An arginine sits on a helix of aphid tetratricopeptide repeat protein 12, flanked by a tyrosine and a lysine, with a phenylalanine about one turn away. Arginine has a lot to offer a partner: a positive charge, several hydrogen bond donors and a long arm to lean against. This protein was the target for a 118-residue nanobody.

Target sequence: MSNLHMGDDGEFEESMRKVNLIGGIIKDLSSQNEAKSRIGMLRAEELLGDGEKSWDESSLKTVQNGTTINRKAFEDLGKPKDEIPSDAAGFMAHVERDAKQRSEAKKKEIKRSDYLKTMGNFEYRKGNYEKALIYFNQAIDVRKDSCVLFTNRALTKINLGLMDEVVSDCDRALHLNDRSLNAVLYKAEALWELGDTRAAEDLLETALKTHSDQTKRIQDYRNKLSCSR

Starting binder: QVKLEESGGGLVQAGGSLRLSCAASGRTFGIADMGWFRQTPGKERELVAAILAGDDSTHYADSVKGRFTISRDNAKSTVYLQMNSLKPEDTAVYYCAAGLEGELKWYWGPGTQVTVSS

Co-folded model of the target and the binder:
């Protein structure tokens, strides 16, 4: 029931995000998987605001304050006096202002997601896969329609040994772009490592037919998987 | 594809300065993360400095902060590493690296030797 209080809804949503964040950290810390436990430690350190994290955390806080501004801009859009057009020109001006505000909010989401993706790529390329995963998670939280974010997260999870989580990221990526070769290859690797070598081989055979200009890359990948078992 | 060509290496006395250059070719220079790595025999490559595509933010290894400066000149498709107050410990092969958007691997240059004599 959203009819209780508009301001209370905003505070409740923020409190629920904090509870869900802390719950996720606790789950990761409690995991028997070493990579998940290390990710939990990094997330806990980020939440507690240690010195090294503070400059990354300050950047994210600044962007999150901008996201909070998006919520407040949404509330300003709802002000009654701005919603009462008195003539056709006044109505069209209101509609145009509304559309411009929504466009600016979307641009801010894309910019924040692109920043987080860039930081994730940088950490991944340094071999800091746990930090990279945190950045890609944050980027996906902001923007859920980017195939590249899901394939980047999937590859990061492969390097962390989190194979049971890779398939869903690849499936989400393939939903967004059914031509994504990276999503197919990463899904095949995860299935192979999980023991479903038939499903993995079927994916690679299909990829050879649908991506005929990438045959060398697909065969090199297949060979890599066979040697790793 | 991207091709990277380093220059500016050589022999220098401790306390001296060198400026490394990395000329990049290909359509991706302005949107690539660029970095300098170094490697001594028997050790893994280590990041020295990076400049990121989005906001040109810079990152440095602790061992070089305050002494090295990374910069880029998009008009010349070139990234630079200004190395001041050089120490014998800075002796290594220095590699330019590019991280293209949408790919999670580095593209490497052939490297340039820097030797700092005591």
């Amino acid at each position: 029931m959203s009819n209780l209080h508009m301001g209370d809804d905003g505070e409740f949503e923020e409190s629920m995000r904090k509870v869900n964040l802390i719950g996720g950290i606790i789950k990761d810390l409690s995991s028997q998987n070493e990579a998940k436990s290390r990710i939990g430690m990094l997330r806990a350190e980020e939440l507690l605001g240690d010195g090294e994290k503070s400059w990354d955390e300050s950047s994210l806080k600044t962007v999150q304050n901008g996201t909070t501004i998006n919520r407040k801009a949404f509330e300003d859009l709802g002000k009654p006096k701005d919603e009462i057009p008195s003539d056709a020109a006044g109505f069209m001006a209101h509609v145009e202002r509304d559309a411009k505000q929504r466009s600016e909010a979307k641009k801010k989401e894309i910019k924040r997601s692109d920043y987080l993706k860039t930081m994730g790529n940088f950490e991944y390329r340094k071999g800091n896969y746990e930090k990279a995963l945190i950045y890609f998670n944050q980027a996906i939280d902001v923007r859920k329609d980017s195939c590249v974010l899901f394939t980047n997260r999937a590859l990061t999870k492969i390097n962390l040994g989190l194979m049971d989580e890779v398939v869903s990221d690849c499936d989400r990526a393939l939903h967004l772009n059914d031509r994504s070769l990276n999503a197919v290859l990463y899904k095949a690797e995860a299935l192979w490592e999980l023991g479903d070598t038939r499903a993995a081989e079927d994916l690679l055979e299909t990829a050879l037919k649908t991506h005929s200009d990438q045959t060398k890359r697909i065969q090199d990948y297949r060979n890599k998987l066979s040697c790793s078992r | 594809q991207v091709k990277l060509e380093e220059s500016g290496g050589g022999l220098v006395q401790a306390g001296g300065s060198l400026r490394l250059s990395c000329a990049a070719s290909g359509r991706t220079f302005g949107i690539a993360d660029m970095g300098w790595f170094r490697q001594t025999p028997g050790k893994e490559r280590e990041l020295v400095a990076a400049i990121l595509a989005g906001d040109d933010s810079t990152h440095y290894a602790d061992s070089v902060k305050g002494r090295f400066t990374i910069s880029r000149d998009n008009a010349k498709s070139t990234v630079y590493l200004q190395m001041n107050s050089l120490k014998p410990e800075d002796t290594a092969v220095y590699y330019c690296a590019a991280g293209l958007e949408g790919e999670l691997k580095w593209y490497w240059g052939p490297g340039t030797q820097v030797t700092v004599s005591s």

All structures here were computed, and the effect of each substitution was inferred from a model's assessment of the interface, with nothing measured. A script made each design from the best one so far, called the template. Numbering runs sequentially along each chain and follows no antibody scheme.

## Design 1: D33S+D55K

The first design removed two acids from the binder's loops, with D33S in CDR1 and D55K in CDR2. The starting binder could not be placed reliably on the target, so neither aspartate had known contacts. Against this template, the pair was predicted to make a poorer binder. Its placement was uncertain too, leaving no structural explanation.

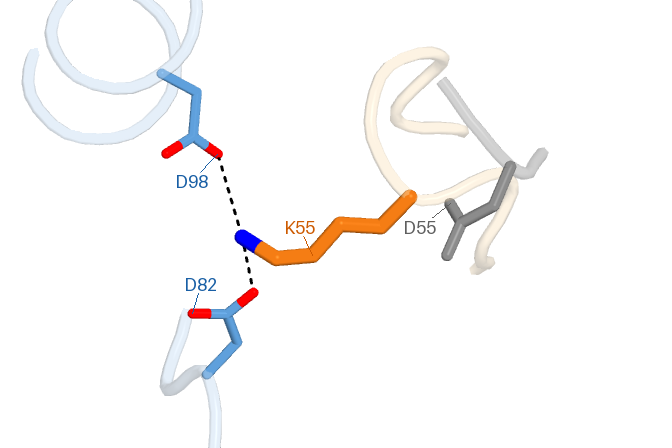
D55K near target D82 and D98, with the old binder laid onto the new pose, the old side chain gray, the new one orange and target residues blue. Throughout, dashed lines are the polar contacts of just the one model drawn; some don't hold up in repeat predictions, and the text doesn't count them.

## Design 2: L52F+L104I

Two binder leucines, both without assignable contacts, changed next: L52F put an aromatic ring in CDR2, and L104I moved a CDR3 side chain's branch closer to the backbone. With both, the model suggested, the binder might well hold the target less avidly. No dependable pose emerged, and the two effects could not be separated.

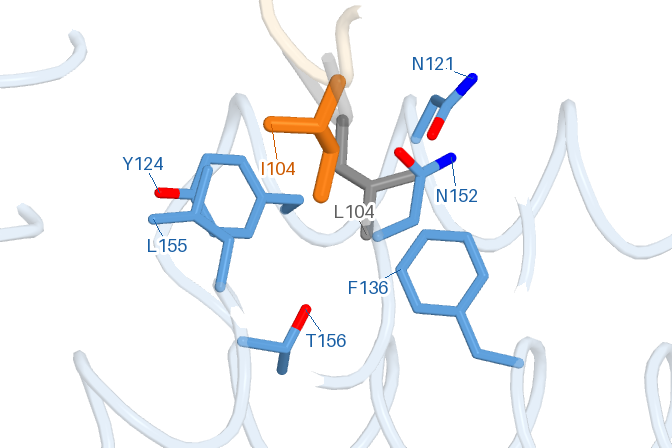
L104I among target N121, Y124, F136, N152 and L155, with the old binder laid onto the new pose.

## Design 3: L104H+W106Y

L104H+W106Y gave the starting binder more polar side chains at two CDR3 positions whose partners were unknown. Predicted binding afterward was weaker. Losing hydrophobic surface may have mattered, but with the binder still unplaced, that was only a guess.

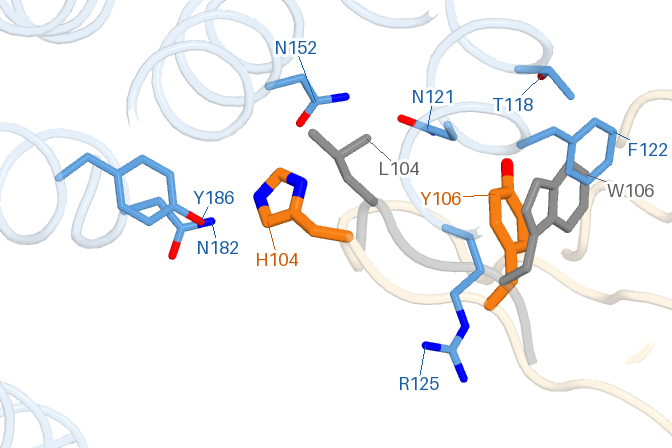
L104H+W106Y near target N121, F122, R125 and N152, with the old binder laid onto the new pose.

## Design 4: L52A

L52A trimmed the CDR2 leucine, which had no defined contacts, to a methyl group. This change increased the binder's predicted affinity for the target, and the design became the template.

The binder now had a credible pose, with its A52 resting against target F122. A likely reading is that a short side chain let CDR2 approach the aromatic ring where leucine had been too bulky.

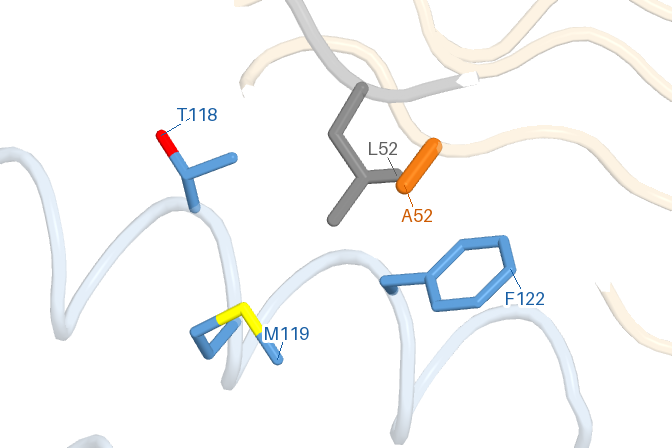
L52A beside target T118, M119 and F122.

## Design 5: E101D

In the new template, E101 of CDR3 formed a salt bridge with target K117. E101D kept the charge but shortened the side chain by one carbon. It was predicted to leave a poorer binder than the template, and the pose became uncertain again. Aspartate may have lacked the reach to meet the lysine without pulling the loop out of place.

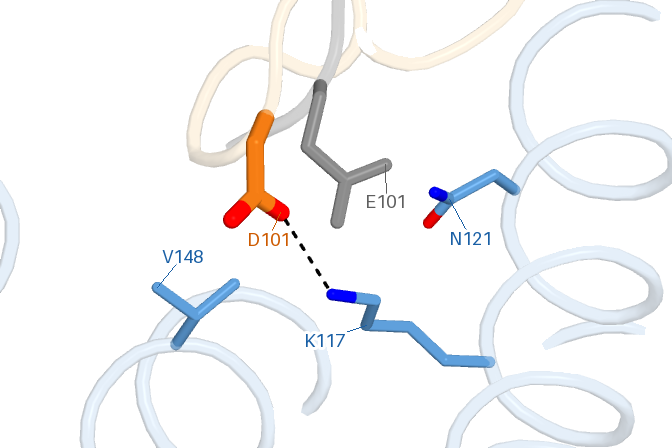
E101D near target K117, N121 and V148.

## Design 6: E103D+K105R

E103D+K105R altered two CDR3 residues while preserving both charges. Binder E103 had made a backbone hydrogen bond to target R125, and binder K105 had no consistent partner. With this pair, the binder was expected to hold the target far more avidly, and both substitutions joined L52A in the template.

Binder D103 kept the backbone bond, and the new R105 lay against target R217, despite their like charges. Meanwhile, binder W106 lost a hydrogen bond to the backbone of target R125. Arginines can stack their flat ends together, and the shorter acid may have steadied the loop, but the contacts did not clearly explain so large a gain. Neither substitution could take the credit alone.

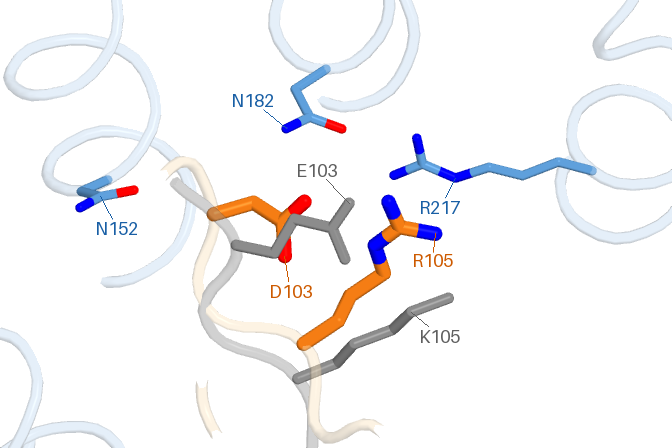
E103D+K105R near target N152, N182 and R217.

## Design 7: S57M+L104I

S57M lengthened a CDR2 residue that only grazed target F122. L104I reshaped a leucine nestled among target N121, Y124, F136, N152 and L155. Modelled binding after these substitutions was far weaker, with no reliable pose.

Isoleucine has the same volume as leucine but a different shape, which a snug pocket might reject. That would fit design 2 as well, although methionine could also have crowded the target's F122.

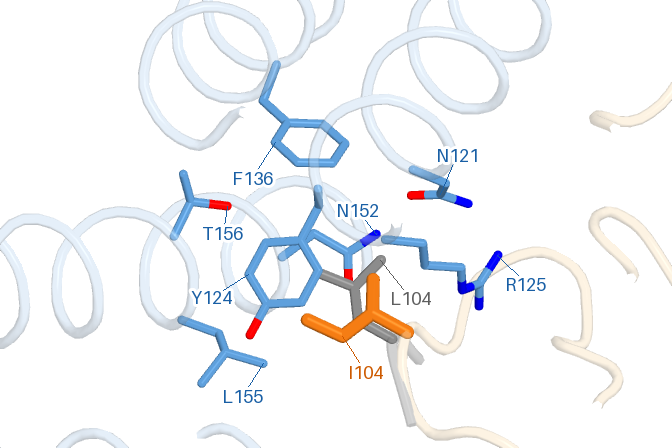
L104I among target N121, Y124, F136, N152 and L155, with the variant laid onto the template's pose.

## Design 8: A52I+E101Q

A52I enlarged the alanine that sat against target F122, while E101Q neutralized a glutamate that by now only brushed target K117. Together they sharply decreased the binder's computed affinity, and it could no longer be placed with confidence. Renewed crowding at binder position 52 would agree with design 4, though the lost charge may have contributed.

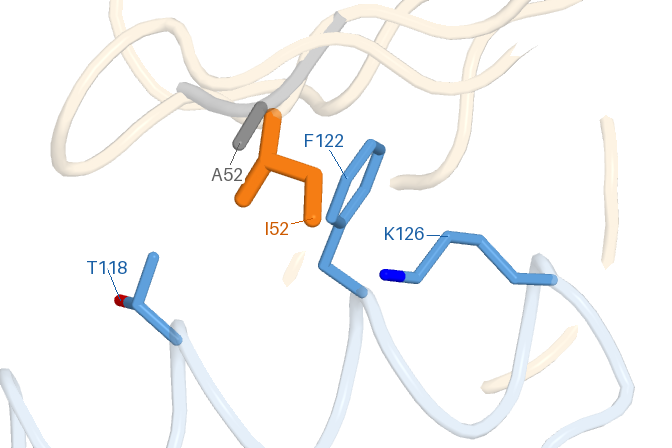
A52I near target T118, F122 and K126, with the variant laid onto the template's pose.

## Design 9: D103N

Binder D103 contacted target R125 through a backbone hydrogen bond. D103N exchanged its acid for an amide of nearly the same shape. Compared with the template, the result was predicted to be a much poorer binder, and it had no settled pose.

The backbone bond alone could not explain this, since asparagine can make it too. The negative charge probably mattered, either by complementing a basic patch of the target or by holding CDR3 in shape.

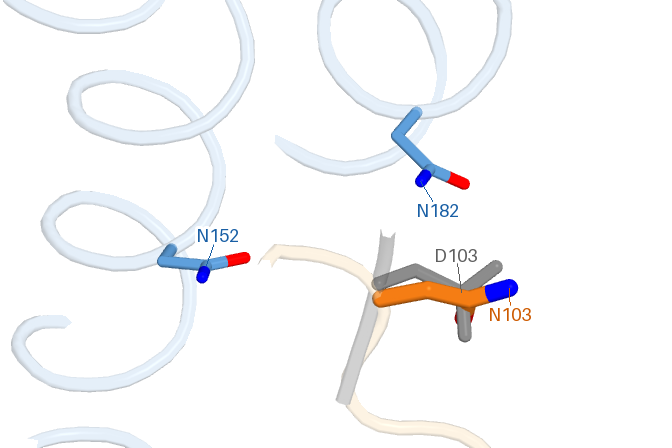
D103N near target N152 and N182, with the variant laid onto the template's pose.

## Design 10: G102S

G102S added a small polar side chain to a CDR3 glycine that lightly touched target V148 and N182. The prediction was that the binder might well hold the target much as before, so the template stayed as it was.

Serine made the same glancing contacts. Elsewhere, binder E101 settled against target K117 but came near the like-charged target D114, and binder H59 lost its contact with target F122. The position seemed to have room for a side chain, though a hydroxyl added little.

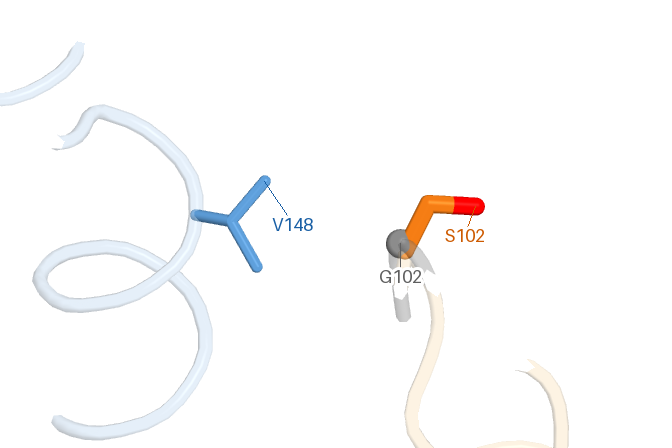
G102S beside target V148.

## Design 11: D33S+L100I

D33S removed a CDR1 acid that lay against target F122 and R125 and formed a salt bridge with that arginine. L100I changed a CDR3 residue whose backbone hydrogen-bonded to the same arginine. Predicted binding afterward was much weaker, and the pose was no longer trustworthy. Serine cannot make a salt bridge, which was the likeliest cause, although a branch close to the backbone could also have disturbed CDR3.

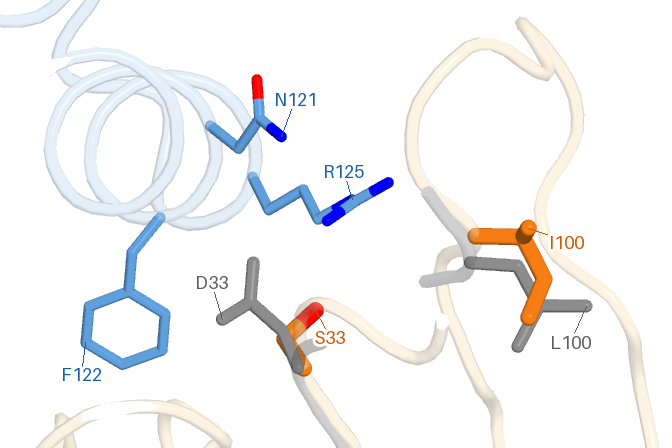
D33S+L100I near target N121, F122 and R125, with the variant laid onto the template's pose.

## Design 12: D33N+G54T

D33N replaced the acid paired with target R125 with its neutral look-alike, and G54T added a side chain at a CDR2 position with no lasting target contact. The combination greatly decreased the binder's predicted affinity and left its placement unresolved.

Every design that removed the charge of binder D33 fared worse, which pointed to the salt bridge. Each carried another substitution, however, and here the loop may have needed glycine's flexibility.

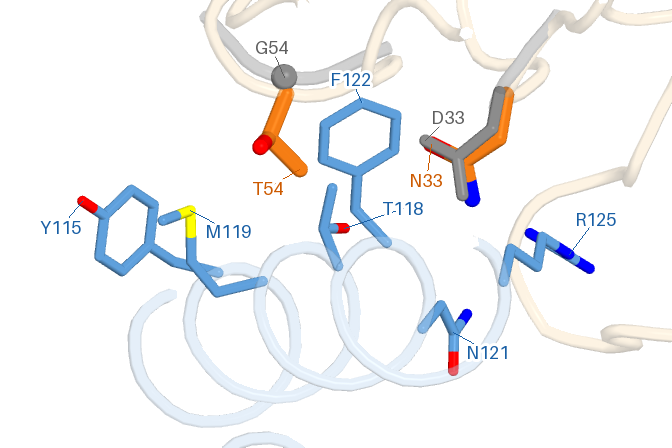
D33N+G54T near target Y115, T118, F122 and R125, with the variant laid onto the template's pose.

## Design 13: H59S+L100Q

H59S shrank a CDR2 histidine that leaned on target F122 and K126. L100Q made a polar residue of the leucine whose backbone bonded to target R125. The pair was predicted to leave the binder about as good as the template, and it was not carried forward.

Binder S59 touched the same residues as the histidine, and Q100 preserved the backbone bond. Unless opposing effects cancelled, neither position seemed to depend on its original side chain.

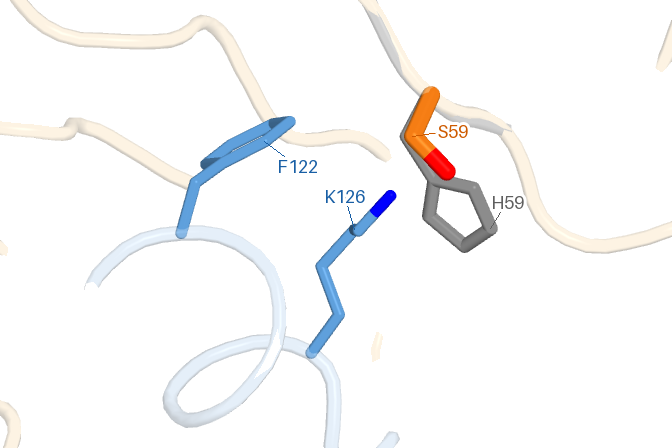
H59S beside target F122 and K126, with the old binder laid onto the new pose.

## Design 14: A52D+W106F

A52D put a charge where alanine met target F122, and W106F reduced the CDR3 ring system that lay against target R125. With these substitutions, the binder was expected to hold the target far less avidly, and no clear pose remained.

Aspartate is larger than alanine and costly to bury against a phenyl ring, while phenylalanine gives an arginine less surface than tryptophan does. Either could have caused the drop.

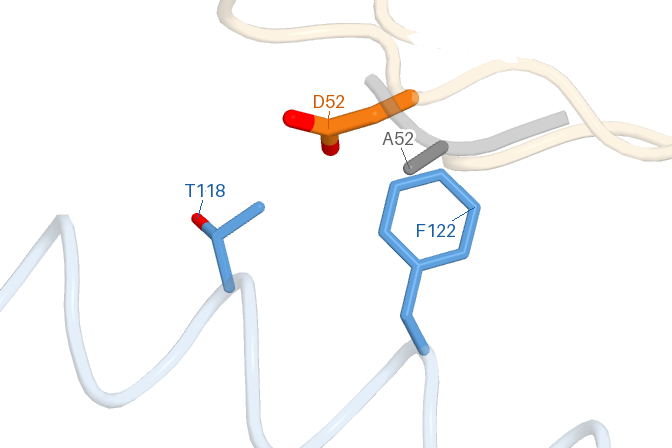
A52D beside target T118 and F122.

## Design 15: G102D

G102D placed an acid at the CDR3 glycine that skimmed target V148 and N182. Computed binding after this substitution was stronger, and the design became the template.

Binder D102 formed a salt bridge with target K117 and rested against target V148. Since serine had made little difference here, the gain probably came from the charge and its reach to the lysine.

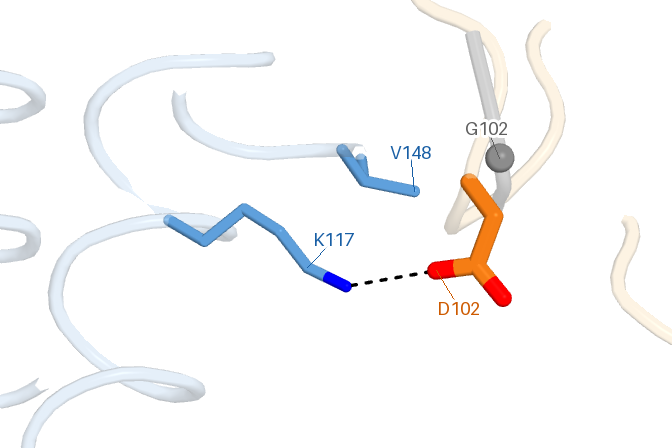
G102D beside target K117 and V148.

## What the target wants

The best design overall carried L52A+G102D+E103D+K105R. It was predicted to bind far better than the start, although its modelled interface was only moderately confident.

Final binder: QVKLEESGGGLVQAGGSLRLSCAASGRTFGIADMGWFRQTPGKERELVAAIAAGDDSTHYADSVKGRFTISRDNAKSTVYLQMNSLKPEDTAVYYCAAGLEDDLRWYWGPGTQVTVSS

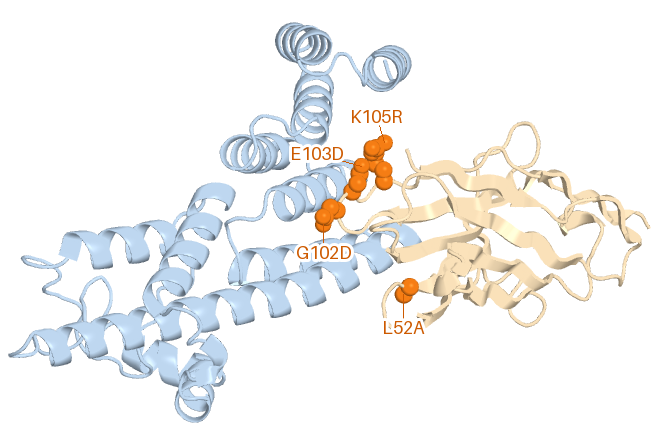
The final complex, with the target pale blue, the binder pale orange and the side chains that differ from the start as orange spheres.

The predictions favored a binder that surrounded target R125. Binder D33 supplied a salt bridge, W106 an aromatic face, and L100, D103 and L104 backbone hydrogen bonds. Acids suited this basic site, most clearly aspartates at binder positions 102 and 103, where single substitutions isolated the effect. Binder position 101 did better with glutamate than with aspartate, and arginine at 105 belonged to a large gain shared with D103.

Shape appeared to matter too. Target F122 was met by the binder's small A50 and A52, and binder L104 filled the pocket around target Y124, F136 and L155. Binder H59 and framework L47 lay against target K126, with binder positions 59 and 100 tolerating serine and glutamine.

The predictions argued against anything larger than alanine at binder position 52 and against neutralizing D103. They also disfavored replacing binder D33, L104 or W106, though that evidence came only from paired substitutions.